Mutating a minibinder against the loader and inhibitor of replicative helicase

The binder covers a mostly helical surface near the N-terminus of its target, the loader and inhibitor of replicative helicase. This patch has a nonpolar center, with lysines at one edge and glutamates at another. All structures and outcomes described here come from computational prediction and assessment of the interface, not from measurement.

Target sequence: MNKKEMSQILMQIYALYPNSFPIQPETLPMMVEAWHRVLGKQDYEATLKQLDRYAAENKFPPAPADLYIKRHAAYESNILEQIKQWEREAVGKQC

Starting 63-residue minibinder: SRERAMRLAKRIVEERFPGEISDDDIEDYMQMAVAFLRAGGLPDYTDEQFERMFLAVIRALRS

Backbone model:
Amino acid sequence: MNKKEMSQILMQIYALYPNSFPIQPETLPMMVEAWHRVLGKQDYEATLKQLDRYAAENKFPPAPADLYIKRHAAYESNILEQIKQWEREAVGKQC
Amino acid sequence: SRERAMRLAKRIVEERFPGEISDDDIEDYMQMAVAFLRAGGLPDYTDEQFERMFLAVIRALRS
Repeated sequence: MNKKEMSQILMQIYALYPNSFPIQPETLPMMVEAWHRVLGKQDYEATLKQLDRYAAENKFPPAPADLYIKRHAAYESNILEQIKQWEREAVGKQC
Repeated sequence: SRERAMRLAKRIVEERFPGEISDDDIEDYMQMAVAFLRAGGLPDYTDEQFERMFLAVIRALRS
């Protein structure tokens, strides 16, 4: 996900936990950058679904680790992303 | 109101980021800044509070 999508995730956490997950203008850029370093390789929609699952069961705001998707499918997803990259390069060379 | 927020956002961009930010992006940044302010309990934010949050959103998204 990009930083705009990461900011949207953070805004949703803030809306769900306004008293326990404060966001200030002075810290927002660093918070976006820090969370993006941890979650930036994850799909936005998948991360949003994980937030929904977490918030349904937890009274306290998540840390980045609570939204990290720990799956064996992550290994397979990396292989699929590499295959997609090779396909994009092949198409670009033919054009 | 939204019209006030958009007027403030355009003025800030004209002063600090002339020609650097598209109208669509200005609207996106404005909406995000207002959303953060409202979630933080400031639905009646001042011009200064808006500017601080709006600049923070720009810094977060353009860096």

Binder helix 2 lays M32, A35, F36 and A39 along the target's first helix, where F36 meets target M11 and reaches across to I23 and L28. Binder helix 3 covers the target from P25 to V32. At the edges, binder D28 forms a salt bridge with target K4, and binder R52 another with target E26.

Round 1 applies G40A to the starting design, and predicted affinity falls sharply. The glycine in helix 2 only grazes target Y14, whereas the alanine grazes target I23, and binder R52 stops packing against target P25. The added methyl group may shift the binder, but these small changes do not fully explain the loss.

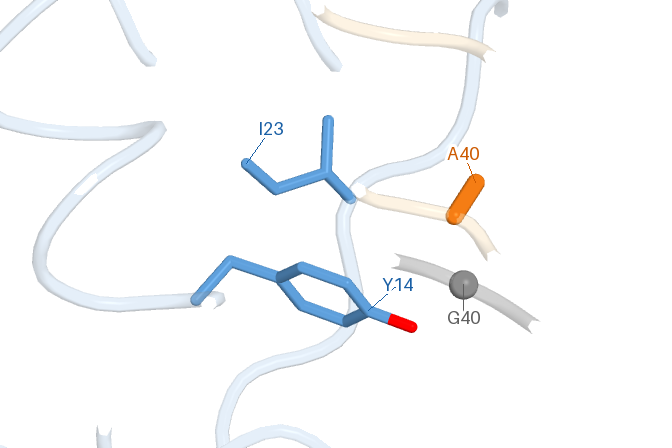
G40A is shown with the old side chain in gray, the new one in orange, and target Y14 and I23 in blue. The close-ups each come from a single predicted structure, whose polar contacts are dashed; some don't hold up in repeat predictions, and the text doesn't count them.

In round 2, F36H scores far below the starting design. Phenylalanine rests against target M11, I23 and L28, while the histidine variant cannot be placed reliably on the target. A smaller, polar ring is probably a poor match for these greasy side chains.

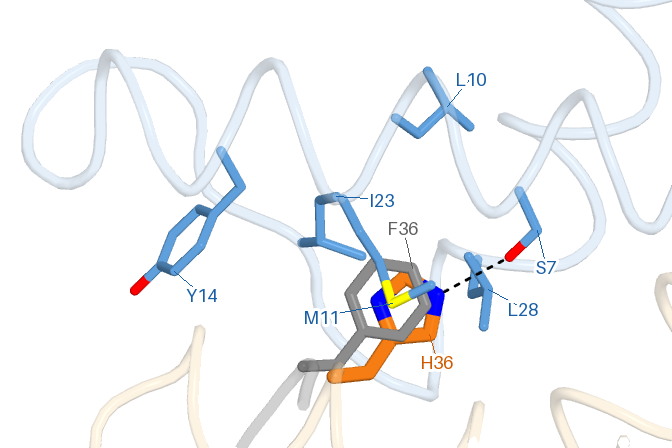
F36H is shown among target residues including M11, I23 and L28.

Round 3 tests F36V+R52M, and predicted affinity decreases greatly. The pair removes both the central aromatic ring and the charge that pairs with target E26. No dependable bound structure emerges, and the two effects cannot be separated here.

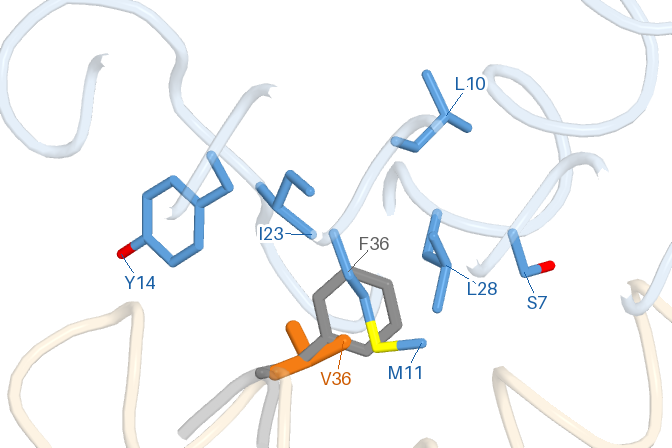
F36V is shown near target M11, Y14, I23 and L28.

With M53W in round 4, predicted affinity rises, and this design becomes the running best. The methionine in helix 3 packs only against target P25, but tryptophan spreads over target Y14, I23, Q24, P25 and L28. Binder A60 also gains target L28, while binder F36 loses target I23. The broad indole ring likely helps by covering more of the target's loop and the helices beside it.

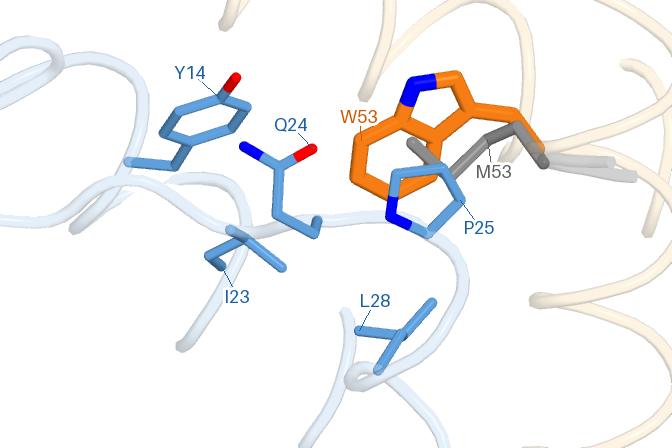
M53W is shown with target Y14, I23, Q24, P25 and L28.

Round 5 adds M32L+A35G, which is predicted to bind better than the running best and is carried forward. Binder M32, by now lying against target S7 and Q8, gives way to a leucine against target Q8 and M11. Glycine 35 gives up most of alanine's contact with that methionine, and binder F36 gains target S7. Leucine may be taking over the nonpolar packing around target M11, though neither mutation is tested alone.

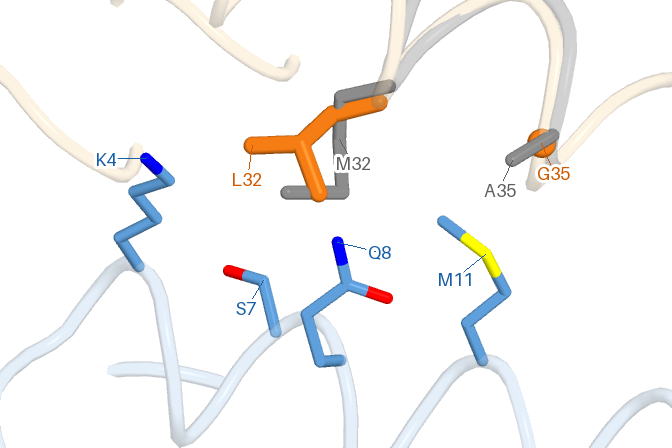
M32L+A35G is shown with target K4, S7, Q8 and M11.

In round 6, L32S+F36M+R52K+L61K scores far below the running best. The model finds no convincing arrangement for the complex. Plausible causes include thinner nonpolar cover over target M11 and a new positive charge where binder L61 lay against target K3 and K4.

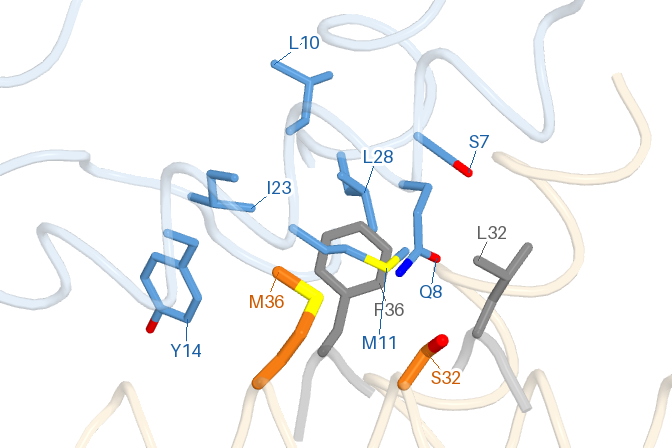
F36M and L32S are shown near target S7, Q8, M11 and L28.

Round 7 tries F36M+A39T+R52E+L61F, and predicted affinity falls steeply. The bound position is again uncertain. Binder F36 loses its ring, a polar group replaces the alanine facing target Y14 and A15, and glutamate 52 could repel target E26, so no single cause stands out.

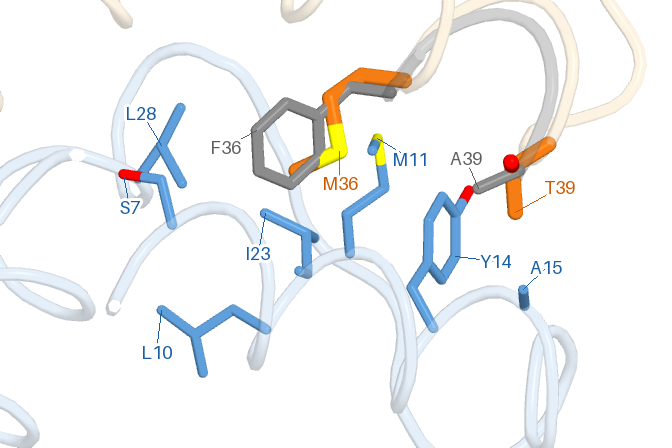
F36M and A39T are shown near target M11, Y14, A15 and L28.

Y29D, in round 8, leaves predicted affinity essentially unchanged and is not kept. Neither side chain at this helix 2 position holds a consistent contact with the target, which fits the result, although binder D28 loses its packing against target K4.

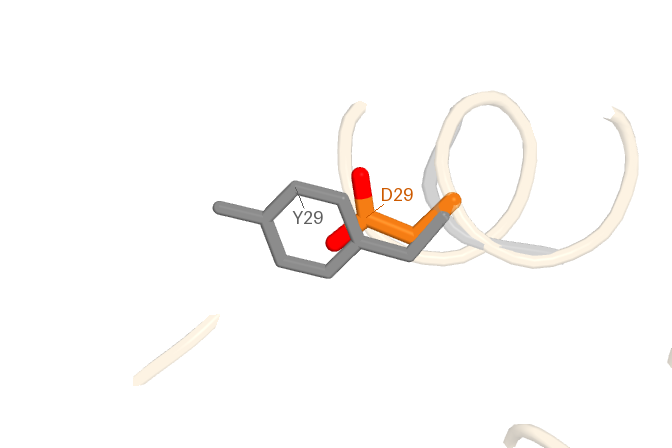
Y29D is shown with no target residue close enough to draw.

Round 9 pairs F36V+G40W, and the design is predicted to bind much worse. Valine replaces the ring that meets target S7, M11 and L28, while tryptophan adds bulk near target Y14. Without a trustworthy complex the new contacts are unknown, but a ring one helical turn away apparently cannot stand in for binder F36.

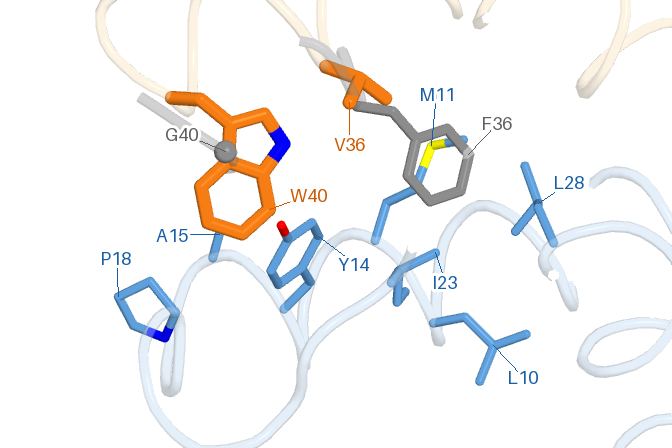
F36V+G40W is shown near target M11, Y14, P18, I23 and L28.

In round 10, R59K scores about level with the running best, which stays in place. Both side chains lie against target P29 from helix 3, and lysine presumably offers the proline ring a similar stretch of hydrocarbon.

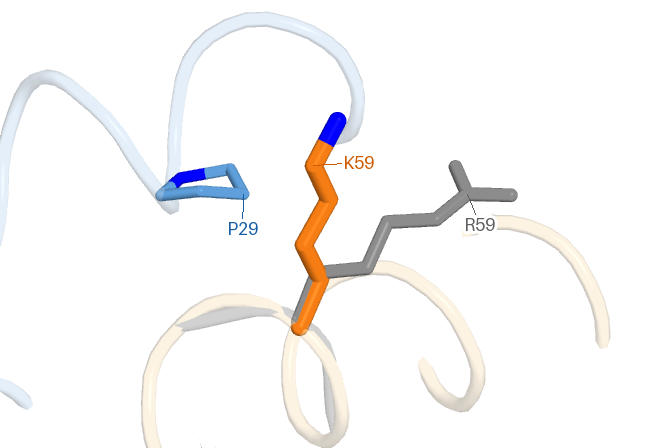
R59K is shown beside target P29.

Round 11 introduces G35I+R52M, and predicted affinity decreases sharply. Isoleucine packs against target M11, but binder F36 trades target S7 for I23, and binder A39 loses target A15. Methionine 52 keeps the contact with target P25 but cannot form the salt bridge to E26. Either crowding under helix 2 or the missing charge could be responsible.

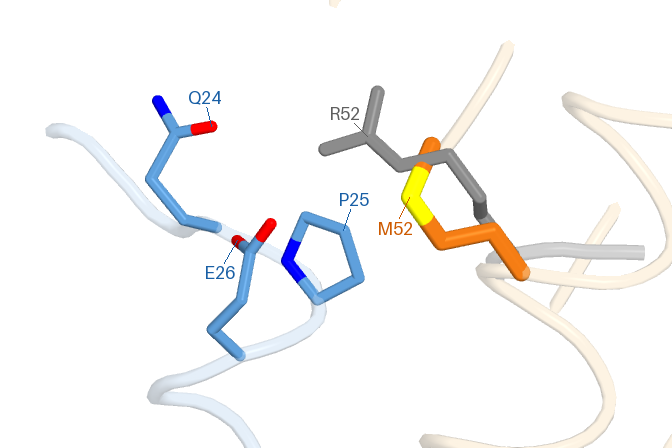
R52M is shown with target Q24, P25 and E26.

With R52M+R59K in round 12, predicted affinity holds roughly steady, and the pair is not adopted. The bridge to target E26 again disappears, while packing against target P25 and P29 persists and binder L32 gains target S7. The bridge therefore looks dispensable, which points to the bulky, branched isoleucine as the likely problem in round 11.

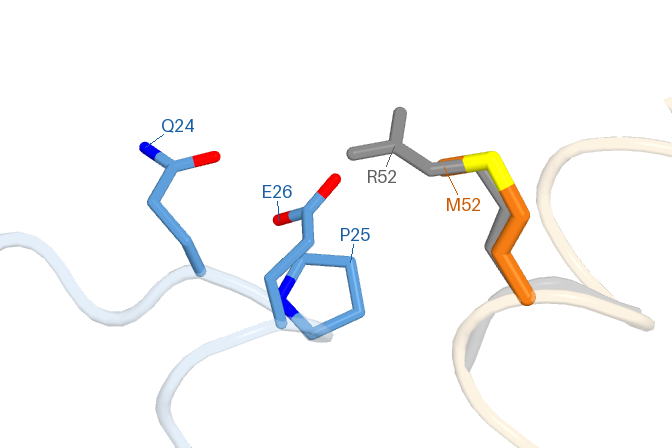
R52M is shown beside target Q24, P25 and E26.

Round 13 combines A39V+G40A+R59K+L61A; predicted affinity increases, and all four enter the running best. Valine 39 holds target Y14 and A15 with a larger nonpolar side chain, and alanine 40 now packs against that tyrosine. Lysine 59 stays on target P29, while alanine 61 only brushes target K3 and K4, where leucine had packed. Target K4 gains a salt bridge from binder D25 and packing from binder Y29 and L32, although binder A56 loses target L28.

Closer cover of target Y14 and more room around target K4 may both contribute, but no one mutation can be credited. G40A is very costly alone in round 1, so its effect seems to depend on the surrounding residues.

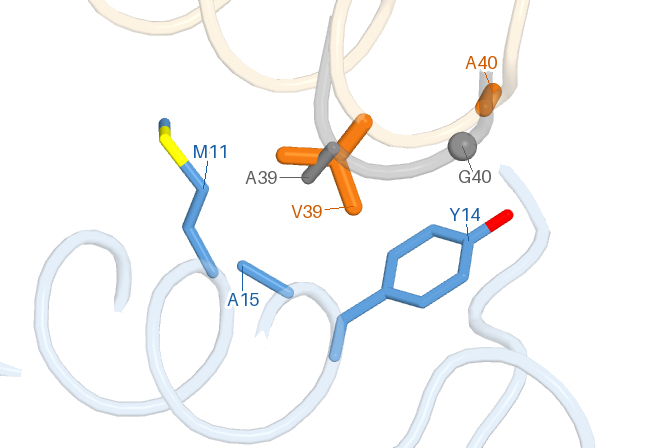
A39V and G40A are shown with target M11, Y14 and A15.

In round 14, S63N is predicted to bind about as well as the running best and is set aside. This terminal residue hydrogen-bonds to target K3 through the backbone both before and after, which probably makes its side chain unimportant.

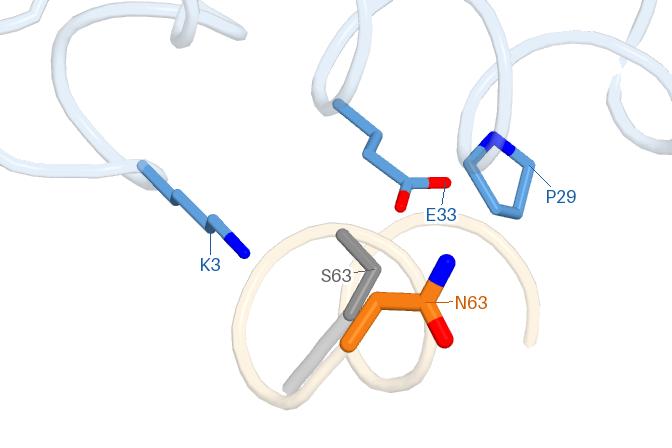
S63N is shown with target K3, P29 and E33.

Round 15 tests S63V, with no real change in predicted affinity, so serine stays. Valine retains the backbone hydrogen bond and adds packing against target K3 and E33. Contacts at a potentially mobile chain end may be worth little.

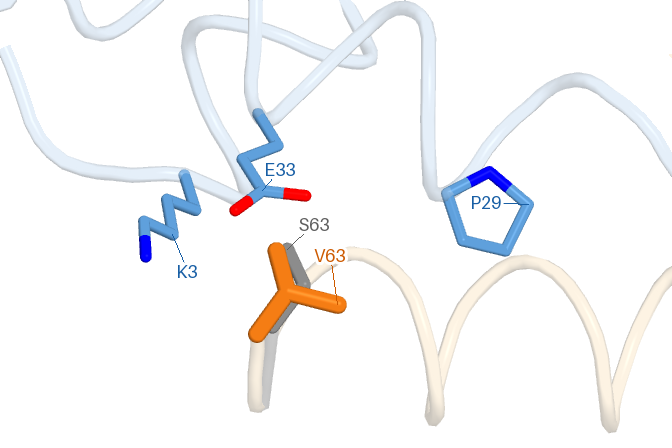
S63V is shown with target K3, P29 and E33.

In round 16, D28A+L32S+W53L+V57W scores far below the running best. The mutations remove a charge paired with target K4, shrink the side chains covering target M11 and the I23 loop, and put a large ring where valine only skims target L28. No reliable binding geometry is found, leaving the share of each unresolved.

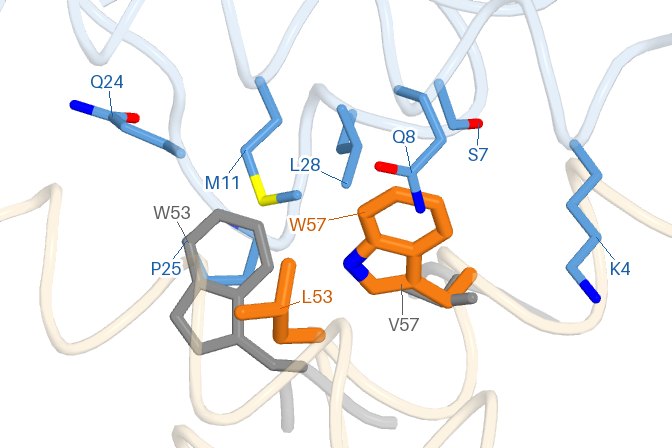
W53L and V57W are shown near target S7, M11, Q24, P25 and L28.

The best design overall is that of round 13, which carries M32L+A35G+A39V+G40A+M53W+R59K+L61A. It is predicted to bind far better than the start, and its interface is modelled with confidence.

Final sequence: SRERAMRLAKRIVEERFPGEISDDDIEDYMQLAVGFLRVAGLPDYTDEQFERWFLAVIKAARS

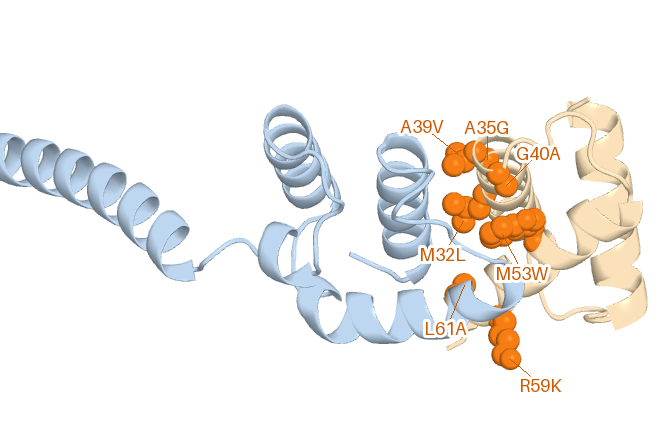
The final complex is shown with the target in pale blue, the binder in pale orange, and side chains that differ from the start as orange spheres.

Against this target, the predictions favor an aromatic core, with binder F36 on target M11, I23 and L28, and binder W53 across target I23 to P25 and L28. Around it they favor leucine at binder position 32, a very small residue at 35, and compact nonpolar residues at 39 and 40 against target Y14, although these are supported only in combination. Binder D25 and D28 supply acidic partners for target K4, alongside a small residue at binder position 61. Binder positions 52, 59 and 63 are more tolerant, and the salt bridge to target E26 appears optional. The changes to avoid are replacing binder F36, which lowers predicted affinity in every variant tried, and probably also adding bulk at position 35 or putting a small polar residue at 32.